User: The target is a DUF4258 domain-containing protein, with this sequence: MELTIENLRTLASSGQIFLTAHSQARLYERGILLADIRQAIQSGKIIEYRPEDYRCPSCLVLGVNLAGRWLHVVCGIHEDALWIITAYWPDLDHWNATYTERKKKGE

The starting binder is a nanobody, with this sequence: QLQLVESGGGLVQAGGSLRLSCTASGSVDAMGWFRQGPGKEREFVAVIMWSGGLTYYVDSVKGRFTISRDNAKNTLYLQMNSLKSEDTAVYYCAAQTIKGGNRFNYWGKGTRVTVSS

Co-folded model of the target and the binder:
Amino acid sequence: MELTIENLRTLASSGQIFLTAHSQARLYERGILLADIRQAIQSGKIIEYRPEDYRCPSCLVLGVNLAGRWLHVVCGIHEDALWIITAYWPDLDHWNATYTERKKKGE
Amino acid sequence: QLQLVESGGGLVQAGGSLRLSCTASGSVDAMGWFRQGPGKEREFVAVIMWSGGLTYYVDSVKGRFTISRDNAKNTLYLQMNSLKSEDTAVYYCAAQTIKGGNRFNYWGKGTRVTVSS
Repeated sequence: MELTIENLRTLASSGQIFLTAHSQARLYERGILLADIRQAIQSGKIIEYRPEDYRCPSCLVLGVNLAGRWLHVVCGIHEDALWIITAYWPDLDHWNATYTERKKKGE
Repeated sequence: QLQLVESGGGLVQAGGSLRLSCTASGSVDAMGWFRQGPGKEREFVAVIMWSGGLTYYVDSVKGRFTISRDNAKNTLYLQMNSLKSEDTAVYYCAAQTIKGGNRFNYWGKGTRVTVSS
């Protein structure tokens, strides 16, 4: 299954979203619910593709949960299943005002 | 102090169309529409980035609603087509600025949309 926003939305709607134990711990620390991730994927767009060094390509999705809060979701498709690598509430220390581009390293 | 003034709500029959407008009194980085239906929580409907014009929609309105802007008038629009009874809600214009963080911190008073069968 190709890594597209349409396919991500389809998989998120099926209710089968997979996480590693490491990813789950980070979501707990950040107060991010699976519902937030589904909502962000449904509303969102891929803003960055990551052809990683390892076997699974991934992407960065920017979306909005139903409460109007922006969320970044790093995810991929592996064996026709949606895998969440990480998710976080983006901040202006690292991102531009629209959360679409990383700020250059400041001095 | 940023102010948002909405207009364009009303009563419309199912299948019909309605256009909402919202004028901002100052600079914004994003604007959007949220709605609150009877007995429901307020939900995101559509957002447009003021720079670049990227748009984001809740799934239930895709293909029926179009968000747009007029930068010269500092005005946000929502064109609502193929309206359904489930679209009945108070629609709120909202705005985000750099100082507001990753949330919409400025809100209009809302405009009521009622879709009759």

Where do they meet?

Model: The site centers on target W70, which is surrounded by binder V47, M49, Y56 and F104 and hydrogen-bonded to binder Q96 and N102. Alongside it, binder F44 rests against target S43, V64 and L66, while binder T55 and Y56 meet target K45. Numbering runs sequentially along each chain, without an antibody scheme. All structures and binding outcomes here are computed predictions, not measurements.

User: True or false: M49P+Q96I+N102R+F104L weakens binding.

Model: True, predicted binding is weaker. The original residues all touch target W70, with binder M49 and F104 supplying packing and Q96 and N102 hydrogen bonds. The candidate has no reliable pose, and the loss cannot be assigned to any one mutation.

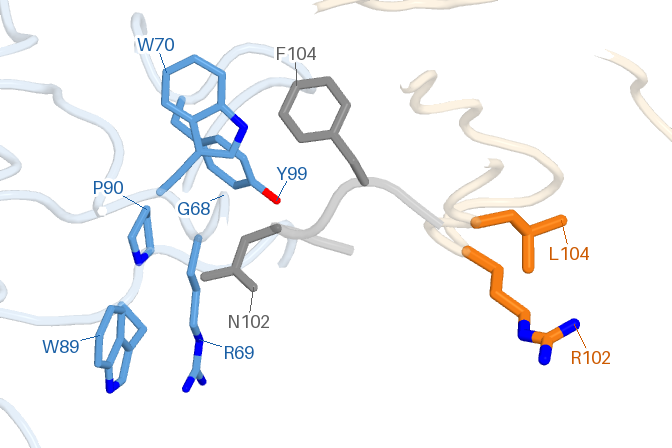
N102R+F104L overlaid on the earlier pose near target G68, W70 and Y99, with old side chains gray, new ones orange and target residues blue. Dashes in these pictures mark polar contacts in a single prediction; the text goes by what most predictions agree on, which may be fewer bonds.

User: What would you expect Y56T to do to binding, if anything?

Model: Probably weaken it. Binder Y56 lies against target G44, K45, L62 and W70, and with threonine the nanobody cannot be placed with confidence. The short side chain likely cannot span the surface that the ring covers.

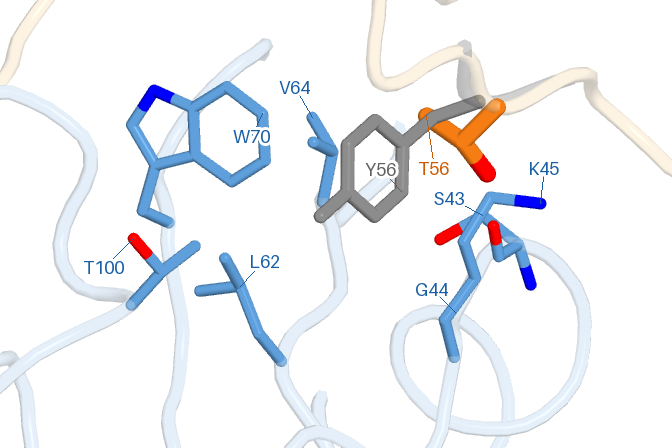
Y56T overlaid on the earlier pose, beside target K45, L62 and W70.

User: Is binding gained or reduced with M49L+Q96L+N102R+F104T?

Model: Reduced, in the prediction, with no dependable pose. These mutations again replace packing and hydrogen-bonding partners of target W70 together. That cluster appears sensitive, although the individual effects remain unresolved.

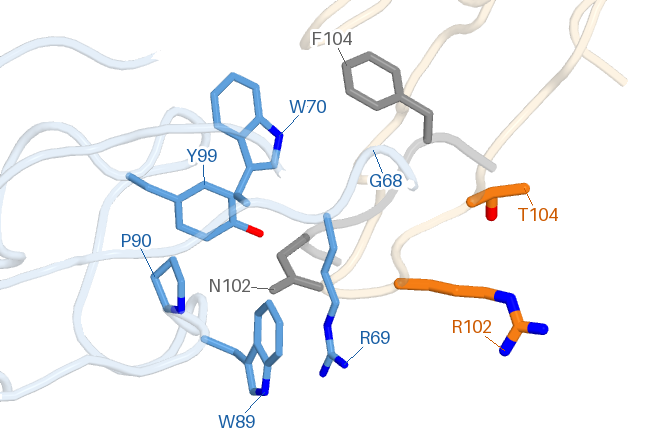
N102R+F104T overlaid on the earlier pose, beside target G68, W70 and Y99.

User: True or false: D29S+L54S+I98W+G101V makes the nanobody a weaker binder.

Model: False, it is predicted to bind far more strongly and becomes the best design so far. Binder S29 gives up the aspartate's faint contact with target A97, and binder S54 grazes target K45 where leucine grazed T100. Binder W98 keeps the isoleucine's packing against target A97 but not L92, and binder V101, like glycine, only brushes target Y99.

Elsewhere, binder N102 gains a hydrogen bond to the backbone of target P90. That may help, but the contacts do not readily explain so large a gain or single out a mutation.

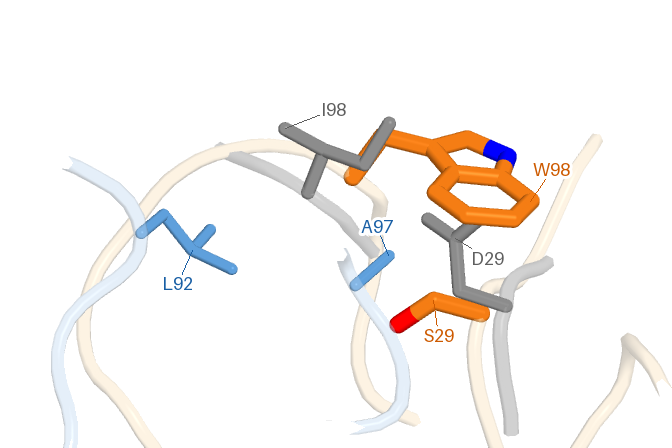
I98W+D29S with target L92 and A97.

User: What should I expect from N102F on that design?

Model: Much weaker predicted binding. Binder N102 hydrogen-bonds to target R69 and the backbones of W70 and P90, and lies against target Y99. Phenylalanine leaves no trustworthy pose, plausibly because its ring cannot replace the small amide's hydrogen bonds.

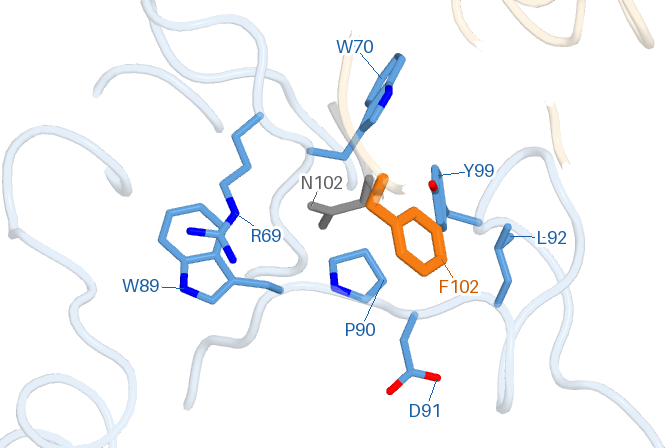
N102F overlaid on the earlier pose, among target R69, W70, P90 and Y99.

User: Does S54W increase or reduce binding?

Model: It sharply reduces predicted binding. Binder S54 hardly reaches target K45, whereas tryptophan presses against target K45 and I47, and binder N102 adds packing on target W70. These contacts do not explain the loss, and they show that touching more of the target need not help.

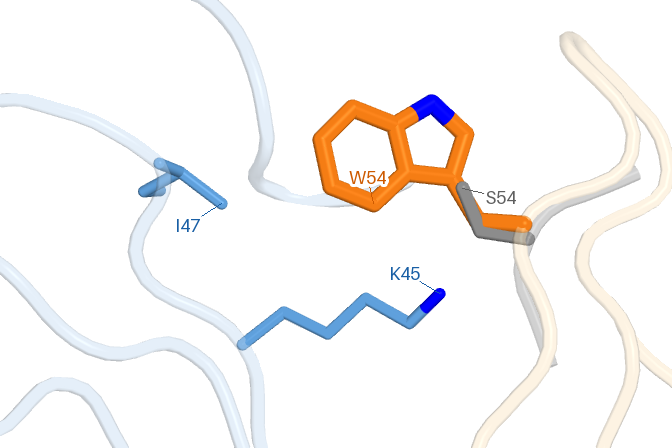
S54W with target K45 and I47.

User: True or false: S54D+Y56L+V101A+R103N weakens binding.

Model: True, modelled binding is far weaker, and the pose is uncertain. Binder S54 and V101 make only light contact, but Y56 covers the patch around target L62, and binder R103 leans on target R69. Losing the tyrosine ring is a reasonable suspect given Y56T, though this candidate does not isolate it.

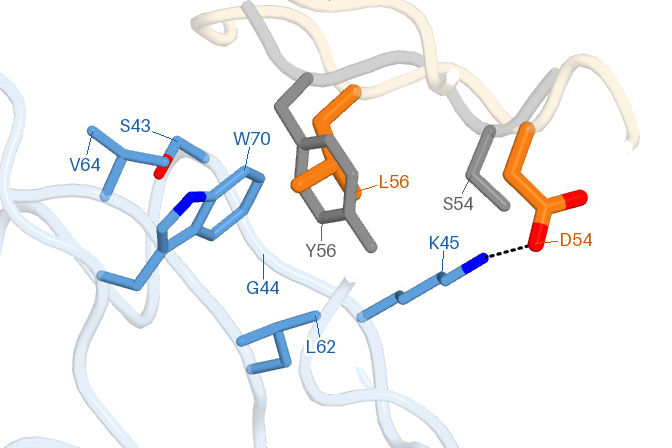
Y56L+S54D with target K45, L62 and W70.

User: What effect, if any, would you expect from T55N?

Model: A large drop in predicted binding. Threonine and asparagine both make the backbone hydrogen bond to target K45, so the contacts offer no explanation. Threonine's branched side chain favors extended strands and may help hold this part of the binder in shape.

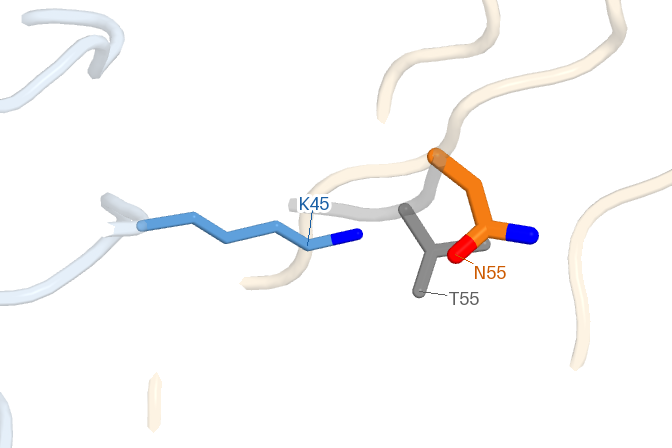
T55N with target K45.

User: Is binding gained or reduced with V101G?

Model: Gained, according to the prediction, so this becomes the best design so far. Binder V101 only skims target Y99, while the restored glycine makes a backbone hydrogen bond to it. Binder M49 also gains packing against target Y99, and binder N102 against target R69. Glycine's flexibility may let the loop settle closer. A favorable group of mutations can thus contain one that is better undone.

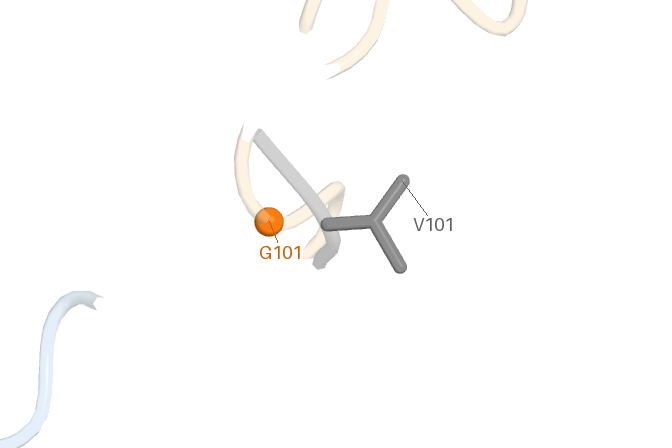
V101G, with no target residue near enough to be drawn.

User: True or false: Y56S weakens binding.

Model: True, and the predicted loss is large. The binder's tyrosine rests on target K45, L62 and W70, while serine yields no settled pose. As with threonine, a small hydroxyl-bearing side chain seems a poor substitute for the ring.

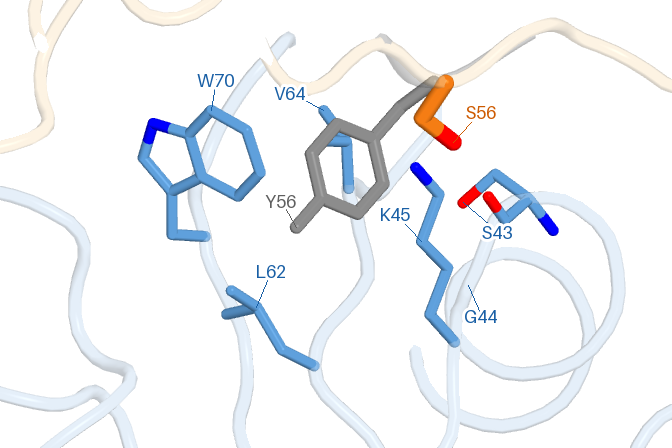
Y56S overlaid on the earlier pose, beside target K45, L62 and W70.

User: How would you expect S29N to affect binding?

Model: It is predicted to strengthen it, making this the best design so far. Binder S29 has no consistent contact, whereas asparagine hydrogen-bonds to the backbone of target A97. Its amide probably provides reach that serine lacks, and it can donate a hydrogen bond, unlike the starting aspartate's charged side chain.

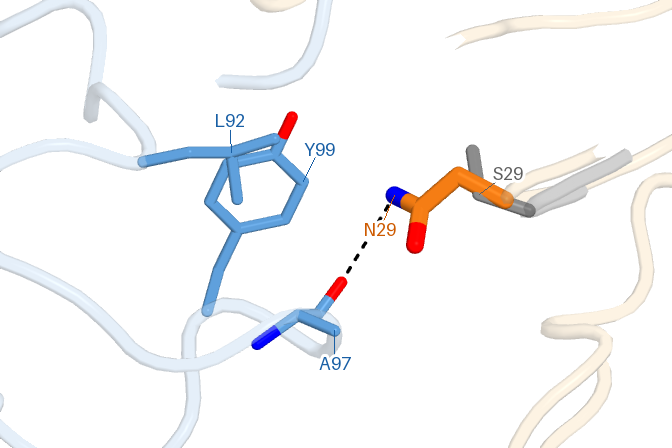
S29N with target L92, A97 and Y99.

User: Is binding gained or reduced with V47W+S51R+G101Y+R103Q?

Model: Greatly reduced in the prediction, with no reliable placement. Beforehand, binder V47 sits against target W70, binder S51 brushes target T98, binder G101 bonds to target Y99, and binder R103 lies along target R69. Three of the replacements are much bulkier, so crowding is plausible, but none is tested alone.

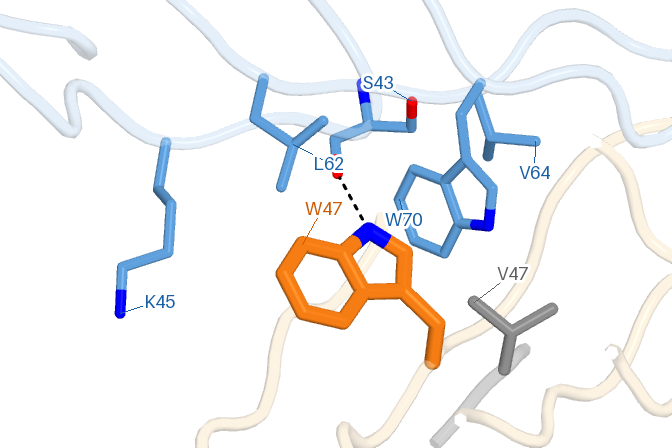
V47W with target L62, V64 and W70.

User: True or false: S51P+S54N+Y56W+N102P gives a weaker binder.

Model: True, computed binding is far weaker. Binder P102 retains packing and a backbone hydrogen bond with target W70 but loses the asparagine's bonds to target R69 and P90. Binder M49 also loses its packing against target Y99.

Other contacts hold or grow. Binder W56 keeps the tyrosine's packing and bonds to the backbone of target L62, binder P51 settles onto target T98, and binder N54 still grazes target K45. Binder N29 and E43 gain packing against target A97 and L66, respectively. The lost bonds may outweigh all this, though the mutations' effects cannot be separated.

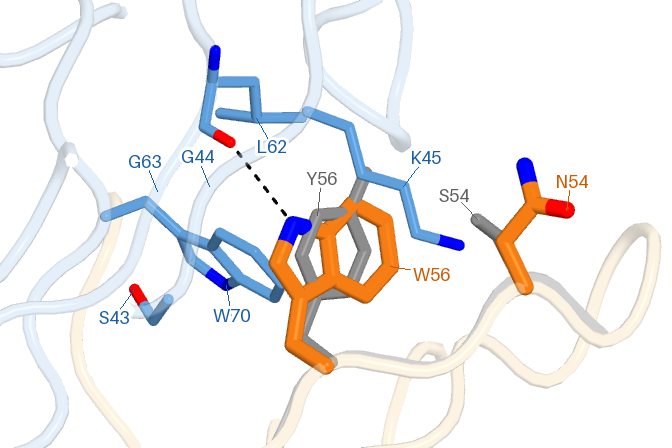
Y56W+S54N with target K45, L62 and W70.

User: What would you expect from S51A+S54L+W98V+R103Q?

Model: Probably much weaker binding. Binder A51 still only brushes target T98, binder L54 loses the light touch on target K45, and binder V98 meets target L92 more fully than tryptophan does. Binder Q103 stays against target R69 while removing a pairing of positive charges. Elsewhere, binder E43 gains packing on target L66, and binder N102 loses it on target W70. Several changes look helpful, so the contacts leave the size of the loss unexplained.

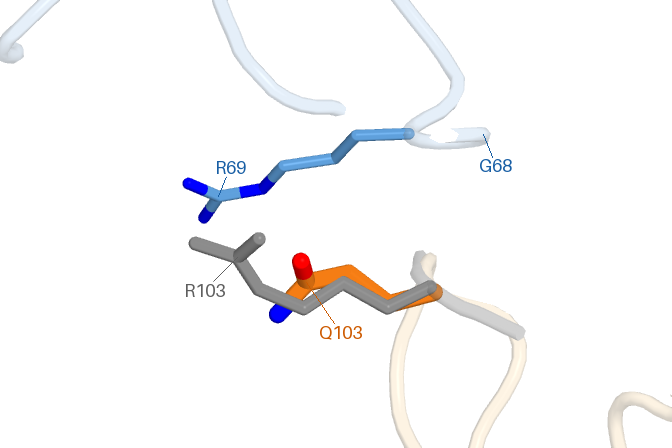
R103Q with target G68 and R69.

User: Does binding rise or fall with N102M?

Model: It is predicted to fall steeply. Methionine lies against target Y99 but loses the asparagine's hydrogen bonds to target R69, W70 and P90. Together with N102F, this suggests that hydrophobic bulk cannot stand in for a compact polar group here.

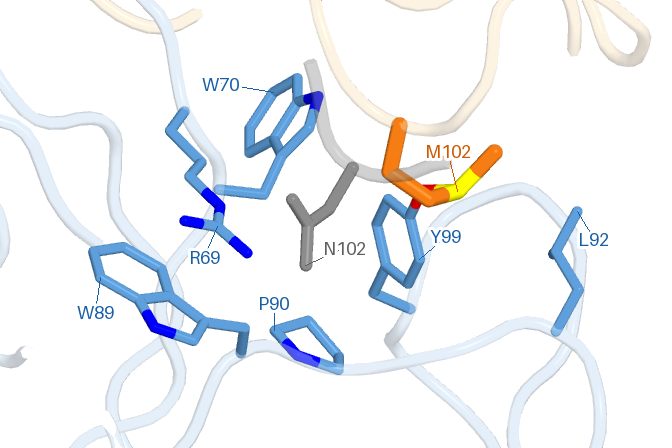
N102M with target R69, W70, P90 and Y99.

User: True or false: Q96L+W98V+N102P+N105Q weakens binding.

Model: True, predicted binding is much weaker, and no clear pose emerges. Binder W98 has only slight contact with target L92, and binder N105 has no consistent partner. Binder Q96, however, hydrogen-bonds to target W70 and Y99, so removing its amide along with that of binder N102 is a plausible cause.

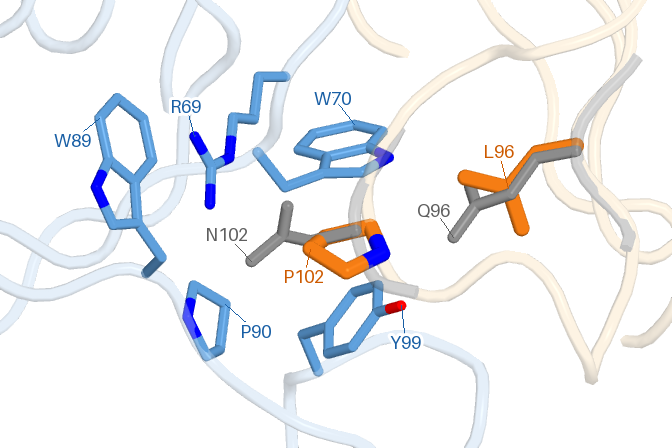
N102P+Q96L with target R69, W70, P90 and Y99.

User: What is M49Y likely to do to binding?

Model: Weaken it greatly, by the prediction. Binder M49 fits among target W70, T98 and Y99, and tyrosine leaves the pose unresolved. A flexible methionine can probably follow contours that a rigid ring cannot.

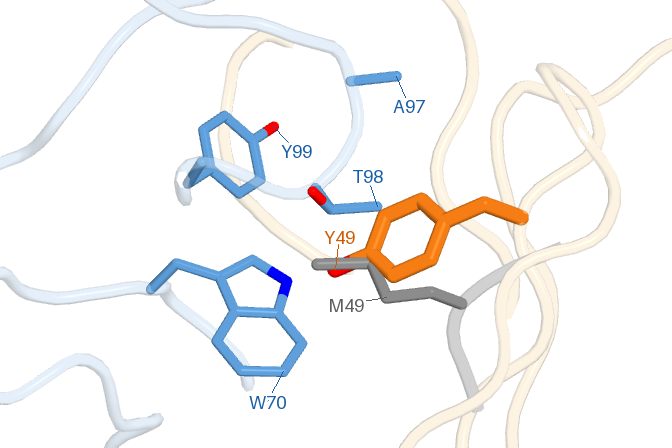
M49Y with target W70, T98 and Y99.

User: Is binding gained or reduced with S54F?

Model: Strongly reduced, as modelled. Binder S54 makes only glancing contact with target K45, yet phenylalanine gives no dependable pose. Along with S54W, this suggests that the position tolerates bulk poorly, although the contacts do not show why.

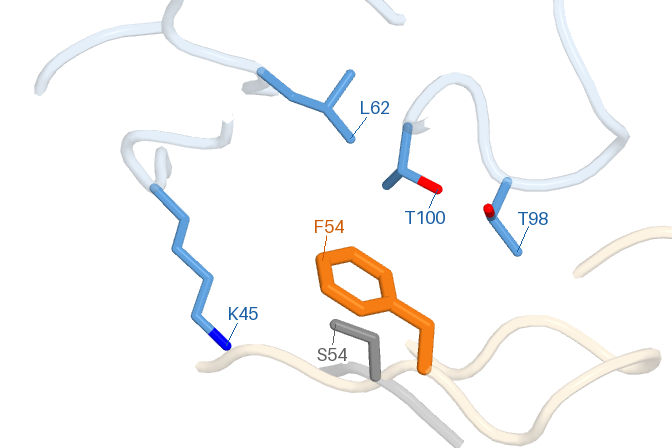
S54F with target K45, L62, T98 and T100.

User: True or false: M49R+G101N+N102R+R103Q weakens binding.

Model: True, it is predicted to be far weaker, with no convincing placement. The original residues engage target R69, W70, P90, T98 and Y99. Long, charged arginines may disrupt both the packing and the hydrogen bonds there, but no single mutation can be blamed.

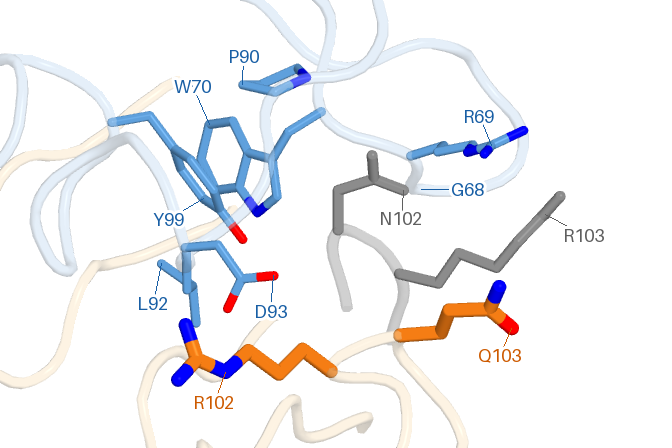
N102R+R103Q overlaid on the earlier pose, near target R69, W70, P90 and Y99.

User: Which design is best overall?

Model: The candidate that adds S29N, with this sequence: QLQLVESGGGLVQAGGSLRLSCTASGSVNAMGWFRQGPGKEREFVAVIMWSGGSTYYVDSVKGRFTISRDNAKNTLYLQMNSLKSEDTAVYYCAAQTWKGGNRFNYWGKGTRVTVSS

It differs from the start by D29N+L54S+I98W, has a confidently modelled interface, and is predicted to bind far more strongly.

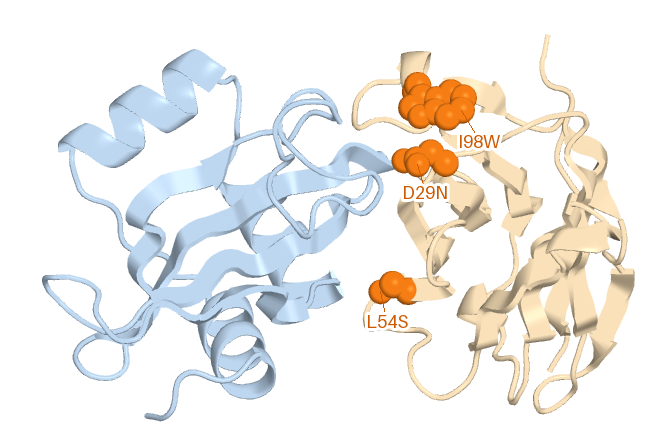
The whole final complex, with the target pale blue, the binder pale orange and side chains that differ from the start as orange spheres.

User: What does this target want from a binder?

Model: The predictions favor hydrophobic packing around target W70, bordered by hydrogen bonds. On the binder, single mutations most clearly support a flexible M49, an aromatic Y56 and the compact amide of N102. They also favor N29 reaching the backbone of target A97, glycine at binder position 101 beside target Y99, and the binder's small S54 and branched T55.

Binder F34, F44, V47 and F104 supply further packing, and binder Q96 bonds to target W70 and Y99, though none is varied alone. Binder R103 sits near the like-charged target R69, yet every combination that replaces it fares worse.

On the binder, the predictions argue against large rings at 49 or 54, small side chains at 56, and hydrophobic replacements at 102. They favor keeping the fit around target W70 and adding hydrogen bonds at its edges with compact residues.